Interviewer: What is the target, and where is its site?

Designer: It is a DUF4286 domain-containing protein from Sphingobacterium. The site spans a helical stretch, neighbouring strands and loops. Structures and binding effects here are model predictions, so experiments could disagree.

Interviewer: The target sequence is: MYLYNISIIIEESQHHALFSWVQQSWIPTLPADTKLLKMVNSPHEGYTYCIQLIVNDEQQIQHFQSEHISSLQAHIAQHHSEKAFIFDSVMQYL

The starting antibody Fv is: VH: QVQLVQSGAEVKKPGASVKVSCKAFGYKFLFHEIHWVRQAPGQGLEWVGWIFPLFATTNYAQKFQGRVTMTRDTSISTAYMELSRLRSDDTAVYYCARMNGSLSALDIWGQGTMVTVSS VL: DIQMTQSPSSVSASVGDRVTIACRASESVGTYLNWYQQRPGKAPQLLIYAASTLHSGVPSRFSGSGSGTDFTLTINSLQPEDFATYYCQQSLLHTATFGGGTKLEIK

Predicted starting complex, target first:
């Protein structure tokens, strides 16, 4: 059993515009069991939000990437290039 | 002025290790993965792995698991790839490249570091 | 792991020709597909990202298309500087793999 985490790193200048779109346009398209978190003690400037999903296998991750992360990536590339970034990680429950 | 500058060519014997450096200029080093890609003479590109400098998290291609270590020094915006237990078929040009976290693409490449492994 | 297959492995063409290069993924990568150009003795350079978006400064004679498993790079009206090797690459966010490459040679 795995935790799939996507970090969205946003410069302050882009925060209002991108996070509004994330909450209002992108989040509603995600599976109901997806979690949205805000990083409280960020070691860097700007804002970091996390999208988290519990998955059973790698195919579920690949499906989520192609169906959902691709549109977030496209939006960032088009509107927030060099000022917002995506990083993902996969963690295994022990 | 965005660029990656790699360390110079290396000649090694089988069984040795090599550590290649990749210094970043002109962009926010922490927020973009550094990928390592190698190319044997006359061959295609082979992905080795990546490091995300902000968290120092890594992901290695299965072929290199147990032989490769990727690290970074954020104070000098430099990533490193160390490959151990070298074999003659590790002879290649080793590139570092930035995976642009806004684009999901390798948009800036280092000049490459030739590593020659010979008896 | 996702396997990337390019075809053809090489092609001979003349200046002014139109060339098409195919790339197939063993599993769907959505639009997480990039194209790179590598001239002899040089590092690769990003050409196209997200299957069809031209990178800054890339001439409009280059185009990319496809999604899922089947992708195409097209070069319209070849120029002398286009004779190089071309690679596709899947860029799903936690892994990356390259196709075998396509060498474009002058006829």
């Amino acid at each position: 059993m795995y935790l799939y985490n996507i970090s969205i790193i946003i410069e302050e200048s882009q925060h209002h515009a991108l996070f509004s779109w994330v909450q209002q346009s992108w989040i509603p398209t995600l599976p109901a069991d997806t979690k949205l978190l805000k990083m409280v003690n960020s070691p860097h400037e700007g804002y970091t939000y996390c999208i988290q999903l519990i998955v059973n296998d790698e195919q579920q991750i690949q499906h989520f990437q192609s169906e959902h992360i691709s549109s977030l990536q496209a939006h960032i590339a088009q509107h927030h290039s060099e000022k917002a970034f995506i990083f993902d990680s996969v963690m295994q429950y022990l | 002025q965005v660029q990656l500058v790699q360390s110079g060519a290396e000649v090694k014997k089988p069984g040795a290790s090599v550590k290649v450096s990749c210094k970043a200029f002109g962009y926010k080093f922490l927020f973009h993965e550094i990928h390592w890609v190698r190319q044997a003479p006359g061959q295609g590109l082979e992905w080795v792995g990546w490091i995300f400098p902000l968290f120092a998290t890594t992901n290695y291609a299965q072929k290199f698991q147990g032989r490769v270590t990727m690290t970074r020094d954020t104070s000098i915006s430099t990533a490193y790839m160390e490959l151990s237990r070298l074999r003659s078929d590790d002879t290649a040009v080793y590139y570092c490249a930035r995976m642009n976290g806004s684009l999901s693409a390798l948009d800036i490449w280092g000049q490459g570091t030739m590593v020659t492994v010979s008896s | 792991d996702i396997q990337m297959t390019q075809s053809p492995s090489s092609v001979s063409a003349s200046v002014g020709d139109r060339v098409t290069i195919a790339c197939r993924a063993s599993e769907s990568v959505g639009t997480y597909l990039n194209w790179y150009q590598q001239r002899p003795g040089k590092a690769p350079q990003l050409l196209i990202y997200a299957a069809s978006t031209l990178h800054s400064g890339v001439p409009s004679r280059f185009s990319g298309s496809g999604s899922g498993t089947d992708f195409t790079l097209t070069i319209n009206s070849l120029q002398p500087e286009d004779f190089a090797t071309y690679y596709c690459q899947q860029s799903l966010l936690h892994t990356a793999t390259f196709g075998g490459g396509t060498k474009l040679e002058i006829k």

Designer: Numbering is sequential along each chain. HC and LC mark the binder's heavy and light chains; unmarked residues are the target's.

Interviewer: LC Ala96 has no lasting target contact. How does binding shift, if at all, with valine in its place?

Designer: Predicted binding hardly shifts. Valine doesn't engage the target either, so the parent sequence, the best so far, stays.

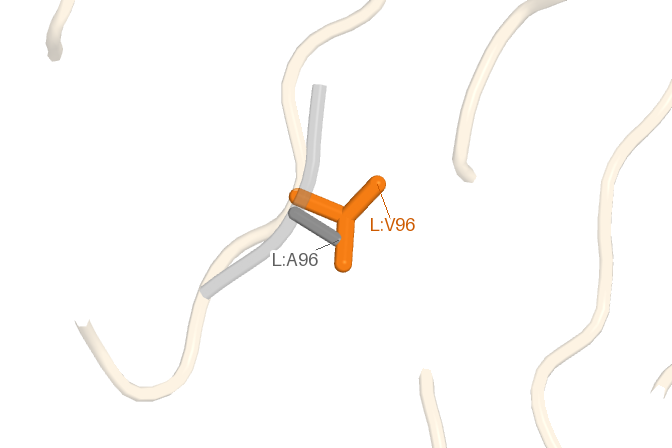
Valine in place of LC Ala96, old side chain gray and new orange, with no target residue (blue elsewhere) near enough to draw. Here and below, any dashes link polar atoms that lie close in one sampled model; only those that persist from model to model count as bonds in the text.

Interviewer: LC Tyr32 lies against Gln65, Ile69, Ser70 and Gln73, LC Leu92 against Gln62 and Gln65, and LC Leu93 against Ile69 and Asp88. How do phenylalanine, tryptophan and arginine in their respective places alter recognition?

Designer: Predicted recognition worsens sharply, leaving no reliable pose. Losing tyrosine's hydroxyl or adding bulk could contribute.

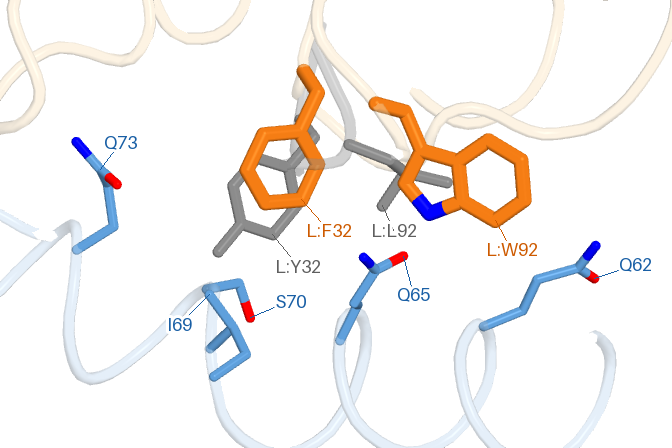
Phenylalanine and tryptophan in place of LC Tyr32 and LC Leu92, near Gln62, Gln65 and Ser70.

Interviewer: HC Ser104 touches Gln73, LC Tyr49 grazes Ala77, and LC Leu93 meets Ile69 and Asp88. Would proline in place of each hurt binding?

Designer: Yes, it's predicted to hurt badly. No convincing complex forms, perhaps because proline distorts the backbone.

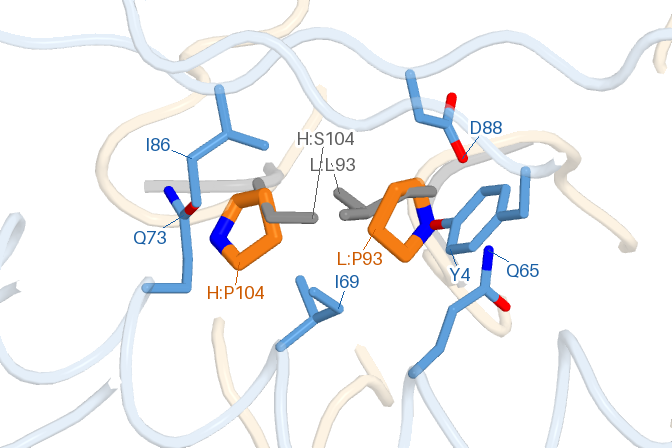
Proline in place of LC Leu93 and HC Ser104, near Ile69, Gln73 and Asp88.

Interviewer: HC Phe52 touches Phe87, HC Asn100 hydrogen-bonds to Glu82, and HC Ser102 to Gln73, Ala77, Glu82 and Ala84. With threonine in place of the first and arginine in place of the others, would binding suffer?

Designer: Yes, modelled binding suffers greatly, and placement becomes uncertain. The arginines may crowd a closely fitted loop.

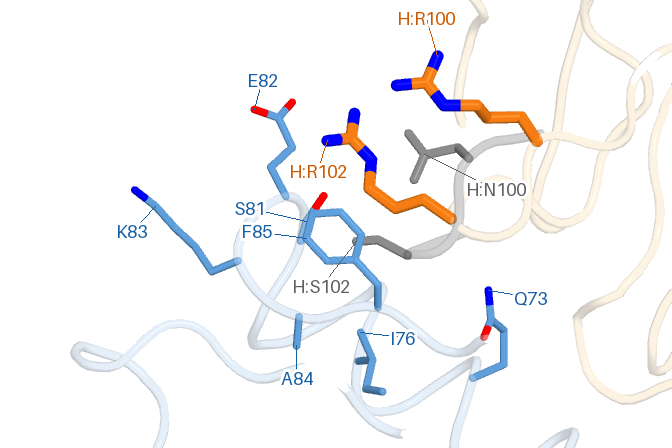
Arginine in place of HC Asn100 and HC Ser102, near Gln73, Glu82 and Ala84.

Interviewer: HC Phe55 rests on Phe87. What consequence does aspartate in its place have?

Designer: Predicted binding becomes stronger, and the change is kept. Aspartate makes no lasting contact, but HC Lys28 now meets Phe85, and HC Ser102 nestles against Ile76 and Ala77 while its loop loses some hydrogen bonds. The benefit may be indirect.

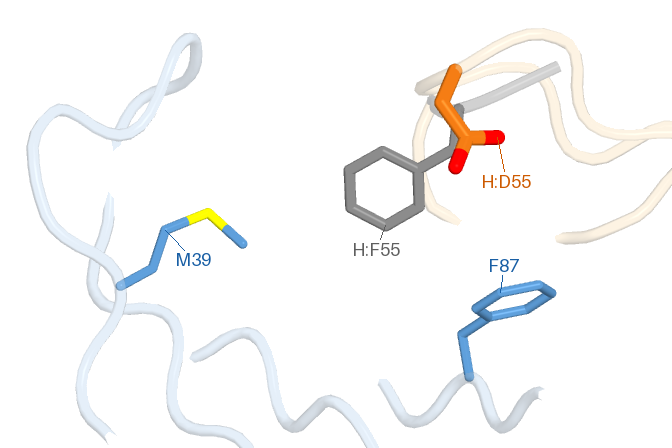
Aspartate in place of HC Phe55, with Met39 and Phe87.

Interviewer: LC Tyr32 now lies against Gln65 and Gln73, hydrogen-bonding to Gln73 and the backbone of Gln65 and Ser70. How does binding shift with serine in its place?

Designer: Downward, in the prediction. The binder moves, and serine keeps only the Gln73 bond, probably being too short for the rest.

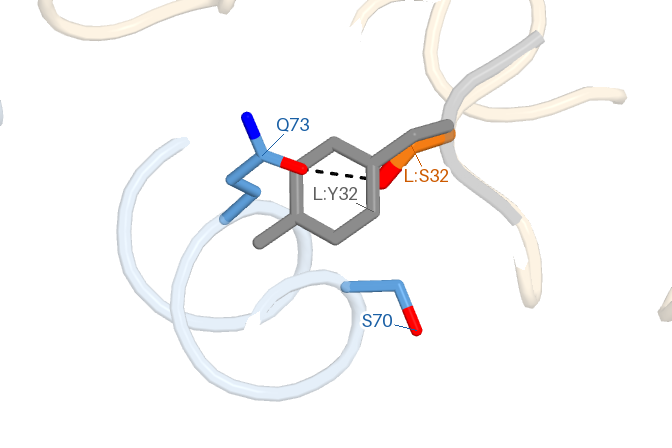
Serine in place of LC Tyr32, near Ser70 and Gln73, with the old binder overlaid on the new pose.

Interviewer: HC His32 touches Phe85, HC Ser102 touches Ile76 and Ala77, and LC His94 hydrogen-bonds to Asp88. How do phenylalanine, threonine and glycine in their respective places alter recognition?

Designer: Modelled recognition is far worse. Those HC contacts persist, but glycine lets go of Asp88, a possible cause that this round doesn't isolate.

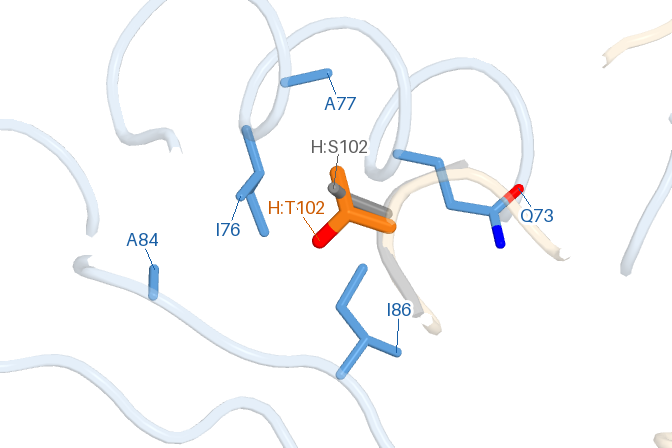
Threonine in place of HC Ser102, near Ile76 and Ala77.

Interviewer: HC Phe31 sits against Ile9, His44 and Phe85. Would threonine in its place hurt?

Designer: Yes, it's predicted to hurt severely, with no dependable pose. Threonine probably cannot cover that largely hydrophobic patch.

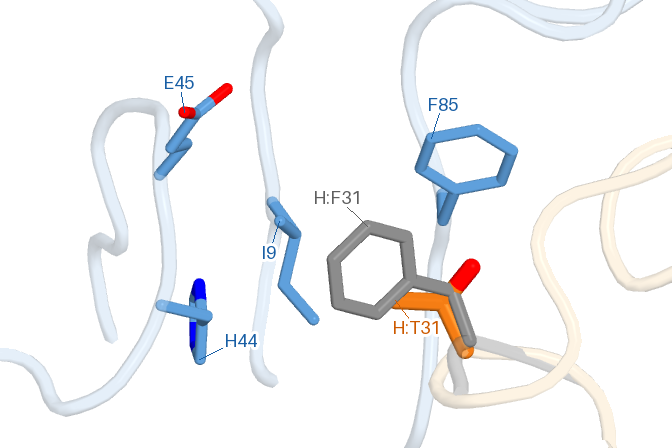
Threonine in place of HC Phe31, overlaid on the earlier pose beside Ile9, His44 and Phe85.

Interviewer: HC His32 touches Phe85, the HC Gly101 backbone bonds to Gln73, and LC Thr31 has no stable contact. With glutamine in place of the histidine and serine in place of the others, would binding suffer?

Designer: No, predicted binding improves, and all three join the parent sequence. Glutamine still touches Phe85, and LC Ser31 stays free. HC Ser101 keeps Gln73, touches Ile86 and hydrogen-bonds to its backbone, while the LC Leu93 backbone bonds to Gln65. Gripping the strand may help, though no single change can take credit.

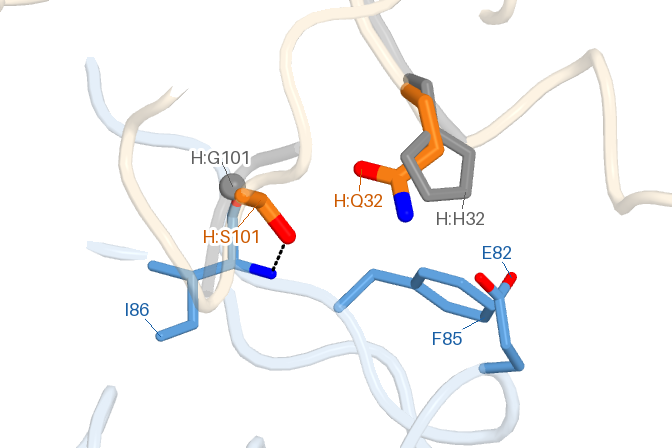
Serine in place of HC Gly101 and glutamine in place of HC His32, near Phe85 and Ile86.

Interviewer: HC Ser102 touches Ile76 and Ala77, LC Tyr32 holds the helix, and LC Ser91 has no lasting contact. What follows from threonine, tryptophan and glycine in their respective places?

Designer: Computed binding weakens. Threonine keeps those contacts and glycine adds none. Tryptophan touches Gln65, Ser66 and Ser70 and bonds to Gln73, but lacks tyrosine's bonds to the helix backbone, which may matter.

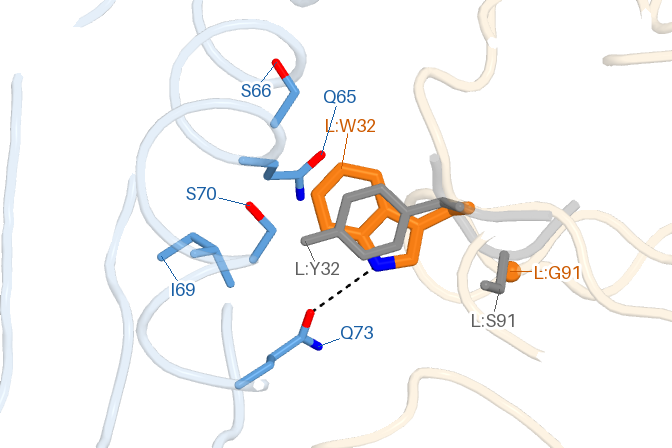
Tryptophan in place of LC Tyr32 and glycine in place of LC Ser91, near Gln65, Ser70 and Gln73.

Interviewer: How does binding shift with just glutamine in place of LC Tyr32, the partner of Gln65, Ser70 and Gln73?

Designer: It's predicted to fall. Glutamine only brushes Gln65 and Gln73, suggesting that polarity alone cannot replace a ring bearing a hydroxyl.

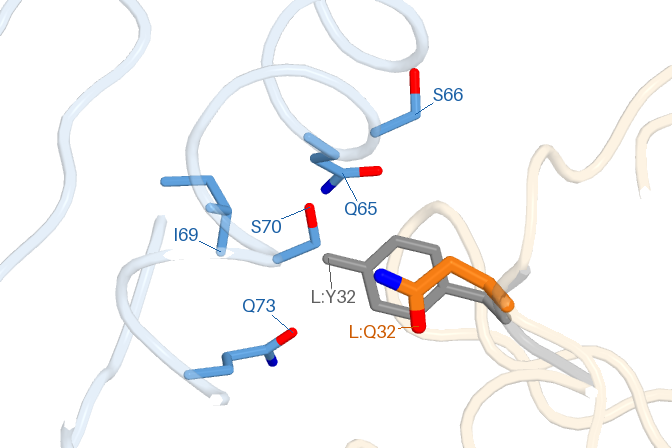
Glutamine in place of LC Tyr32, near Gln65, Ser70 and Gln73.

Interviewer: HC Glu33 currently has no stable contact. How does lysine in its place alter recognition?

Designer: Predicted recognition improves, and lysine is carried forward. It makes no stable contact either, although HC Leu54 gains Phe87. The glutamate started out near Asp88, so better charge matching is plausible.

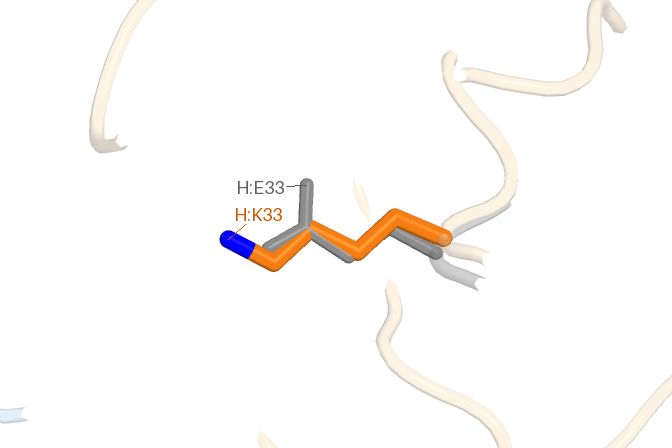
Lysine in place of HC Glu33, with no target residue close enough to show.

Interviewer: Would asparagine in place of HC Phe31, on Ile9, His44 and Phe85, hurt?

Designer: Yes, a large loss is expected. Asparagine merely grazes Phe87, the binder moves, and HC Lys28 loses its salt bridge to Glu11. As with threonine, a smaller polar group seems unable to anchor here.

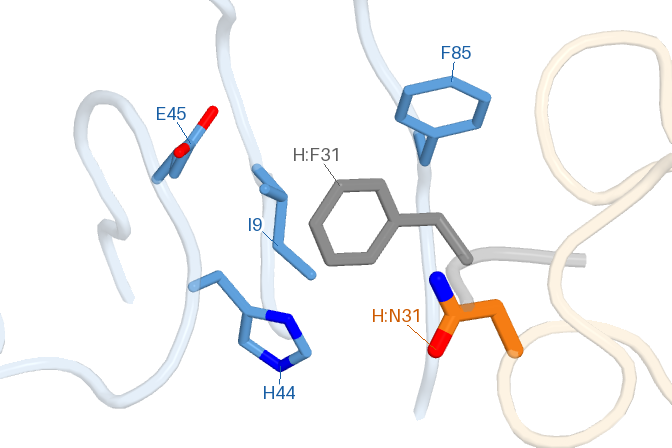
Asparagine in place of HC Phe31, with Ile9, His44 and Phe85.

Interviewer: HC Leu54 touches His44 and Phe87, HC Ser102 touches Ile76 and Ala77, and LC Gly30 skims Ser66. With threonine, asparagine and alanine in their respective places, would binding suffer?

Designer: Yes, heavily, in the model. Asparagine adds a bond to the Ala84 backbone and alanine still skims Ser66, but threonine disengages and LC Tyr32 loses part of its helix contact. Those losses may outweigh the gain.

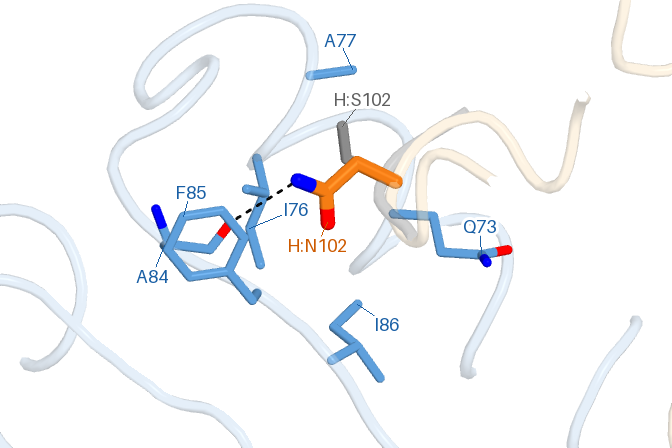
Asparagine in place of HC Ser102, near Ile76, Ala77 and Ala84.

Interviewer: HC Gln32 touches Phe85, while HC Asp55 and LC Ser31 lack lasting contacts. What consequence do histidine, alanine and threonine in their respective places have?

Designer: Predicted binding becomes much weaker. Histidine keeps Phe85, alanine stays free and threonine brushes Ser70. HC Ser101 trades its earlier Ile86 contacts for a bond between backbones, but the cause is unclear.

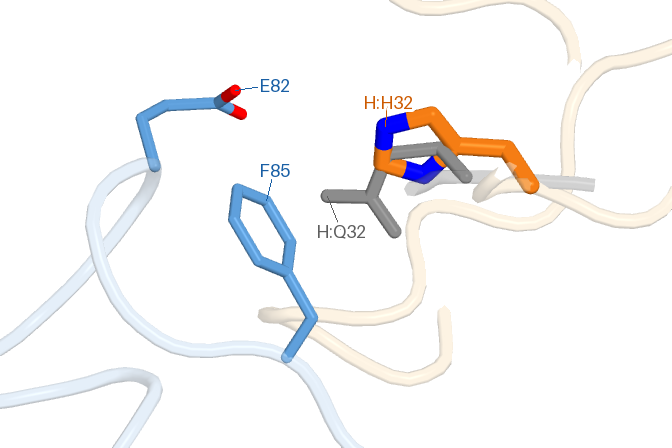
Histidine in place of HC Gln32, near Glu82 and Phe85.

Interviewer: And how does binding shift with only histidine in place of HC Gln32, against Phe85?

Designer: Steeply downward, the model predicts, so this change alone could account for the previous round. Histidine still touches Phe85, and the contacts don't explain the preference.

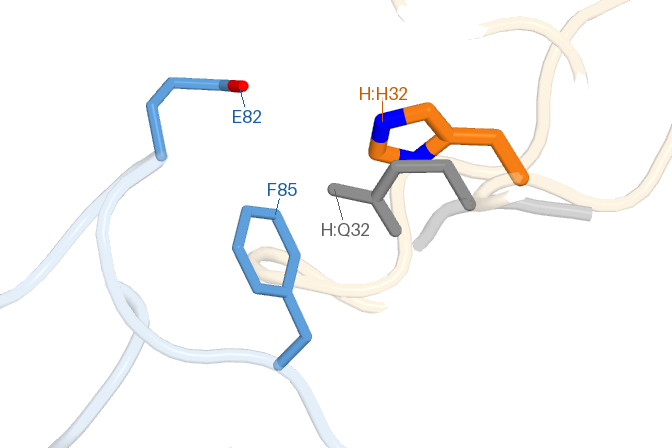
Histidine alone in place of HC Gln32, near Glu82 and Phe85.

Interviewer: Which design comes out best?

Designer: The one carrying HC Gln32, HC Lys33, HC Asp55, HC Ser101 and LC Ser31. It is predicted to bind far better than the start, with a confidently modelled interface: VH: QVQLVQSGAEVKKPGASVKVSCKAFGYKFLFQKIHWVRQAPGQGLEWVGWIFPLDATTNYAQKFQGRVTMTRDTSISTAYMELSRLRSDDTAVYYCARMNSSLSALDIWGQGTMVTVSS VL: DIQMTQSPSSVSASVGDRVTIACRASESVGSYLNWYQQRPGKAPQLLIYAASTLHSGVPSRFSGSGSGTDFTLTINSLQPEDFATYYCQQSLLHTATFGGGTKLEIK

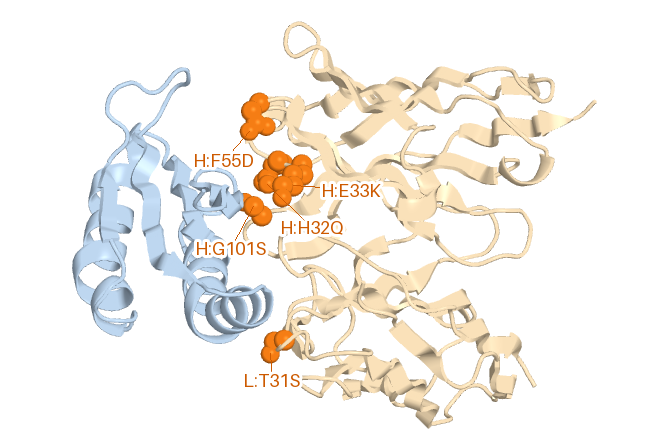
The final complex, target pale blue and binder pale orange, with changed side chains as orange spheres.

Interviewer: What does this target want from a binder?

Designer: The predictions favor two aromatic anchors: HC Phe31 on Ile9, His44 and Phe85, and LC Tyr32 hydrogen-bonding along the helix. They also prefer HC Gln32 to histidine, HC Lys33 to glutamate and HC Asp55 to phenylalanine.

With less direct evidence, they favor small side chains at HC Ser101 and HC Ser102, hydrophobic HC Phe52 and HC Leu54 on Phe87, and LC His94 bonding to Asp88. Salt bridges from HC Lys28 to Glu11 and HC Arg98 to Glu82 are present but untested. The predictions argue against smaller polar replacements for either anchor and, more tentatively, against prolines or bulky arginines in the contacting loops.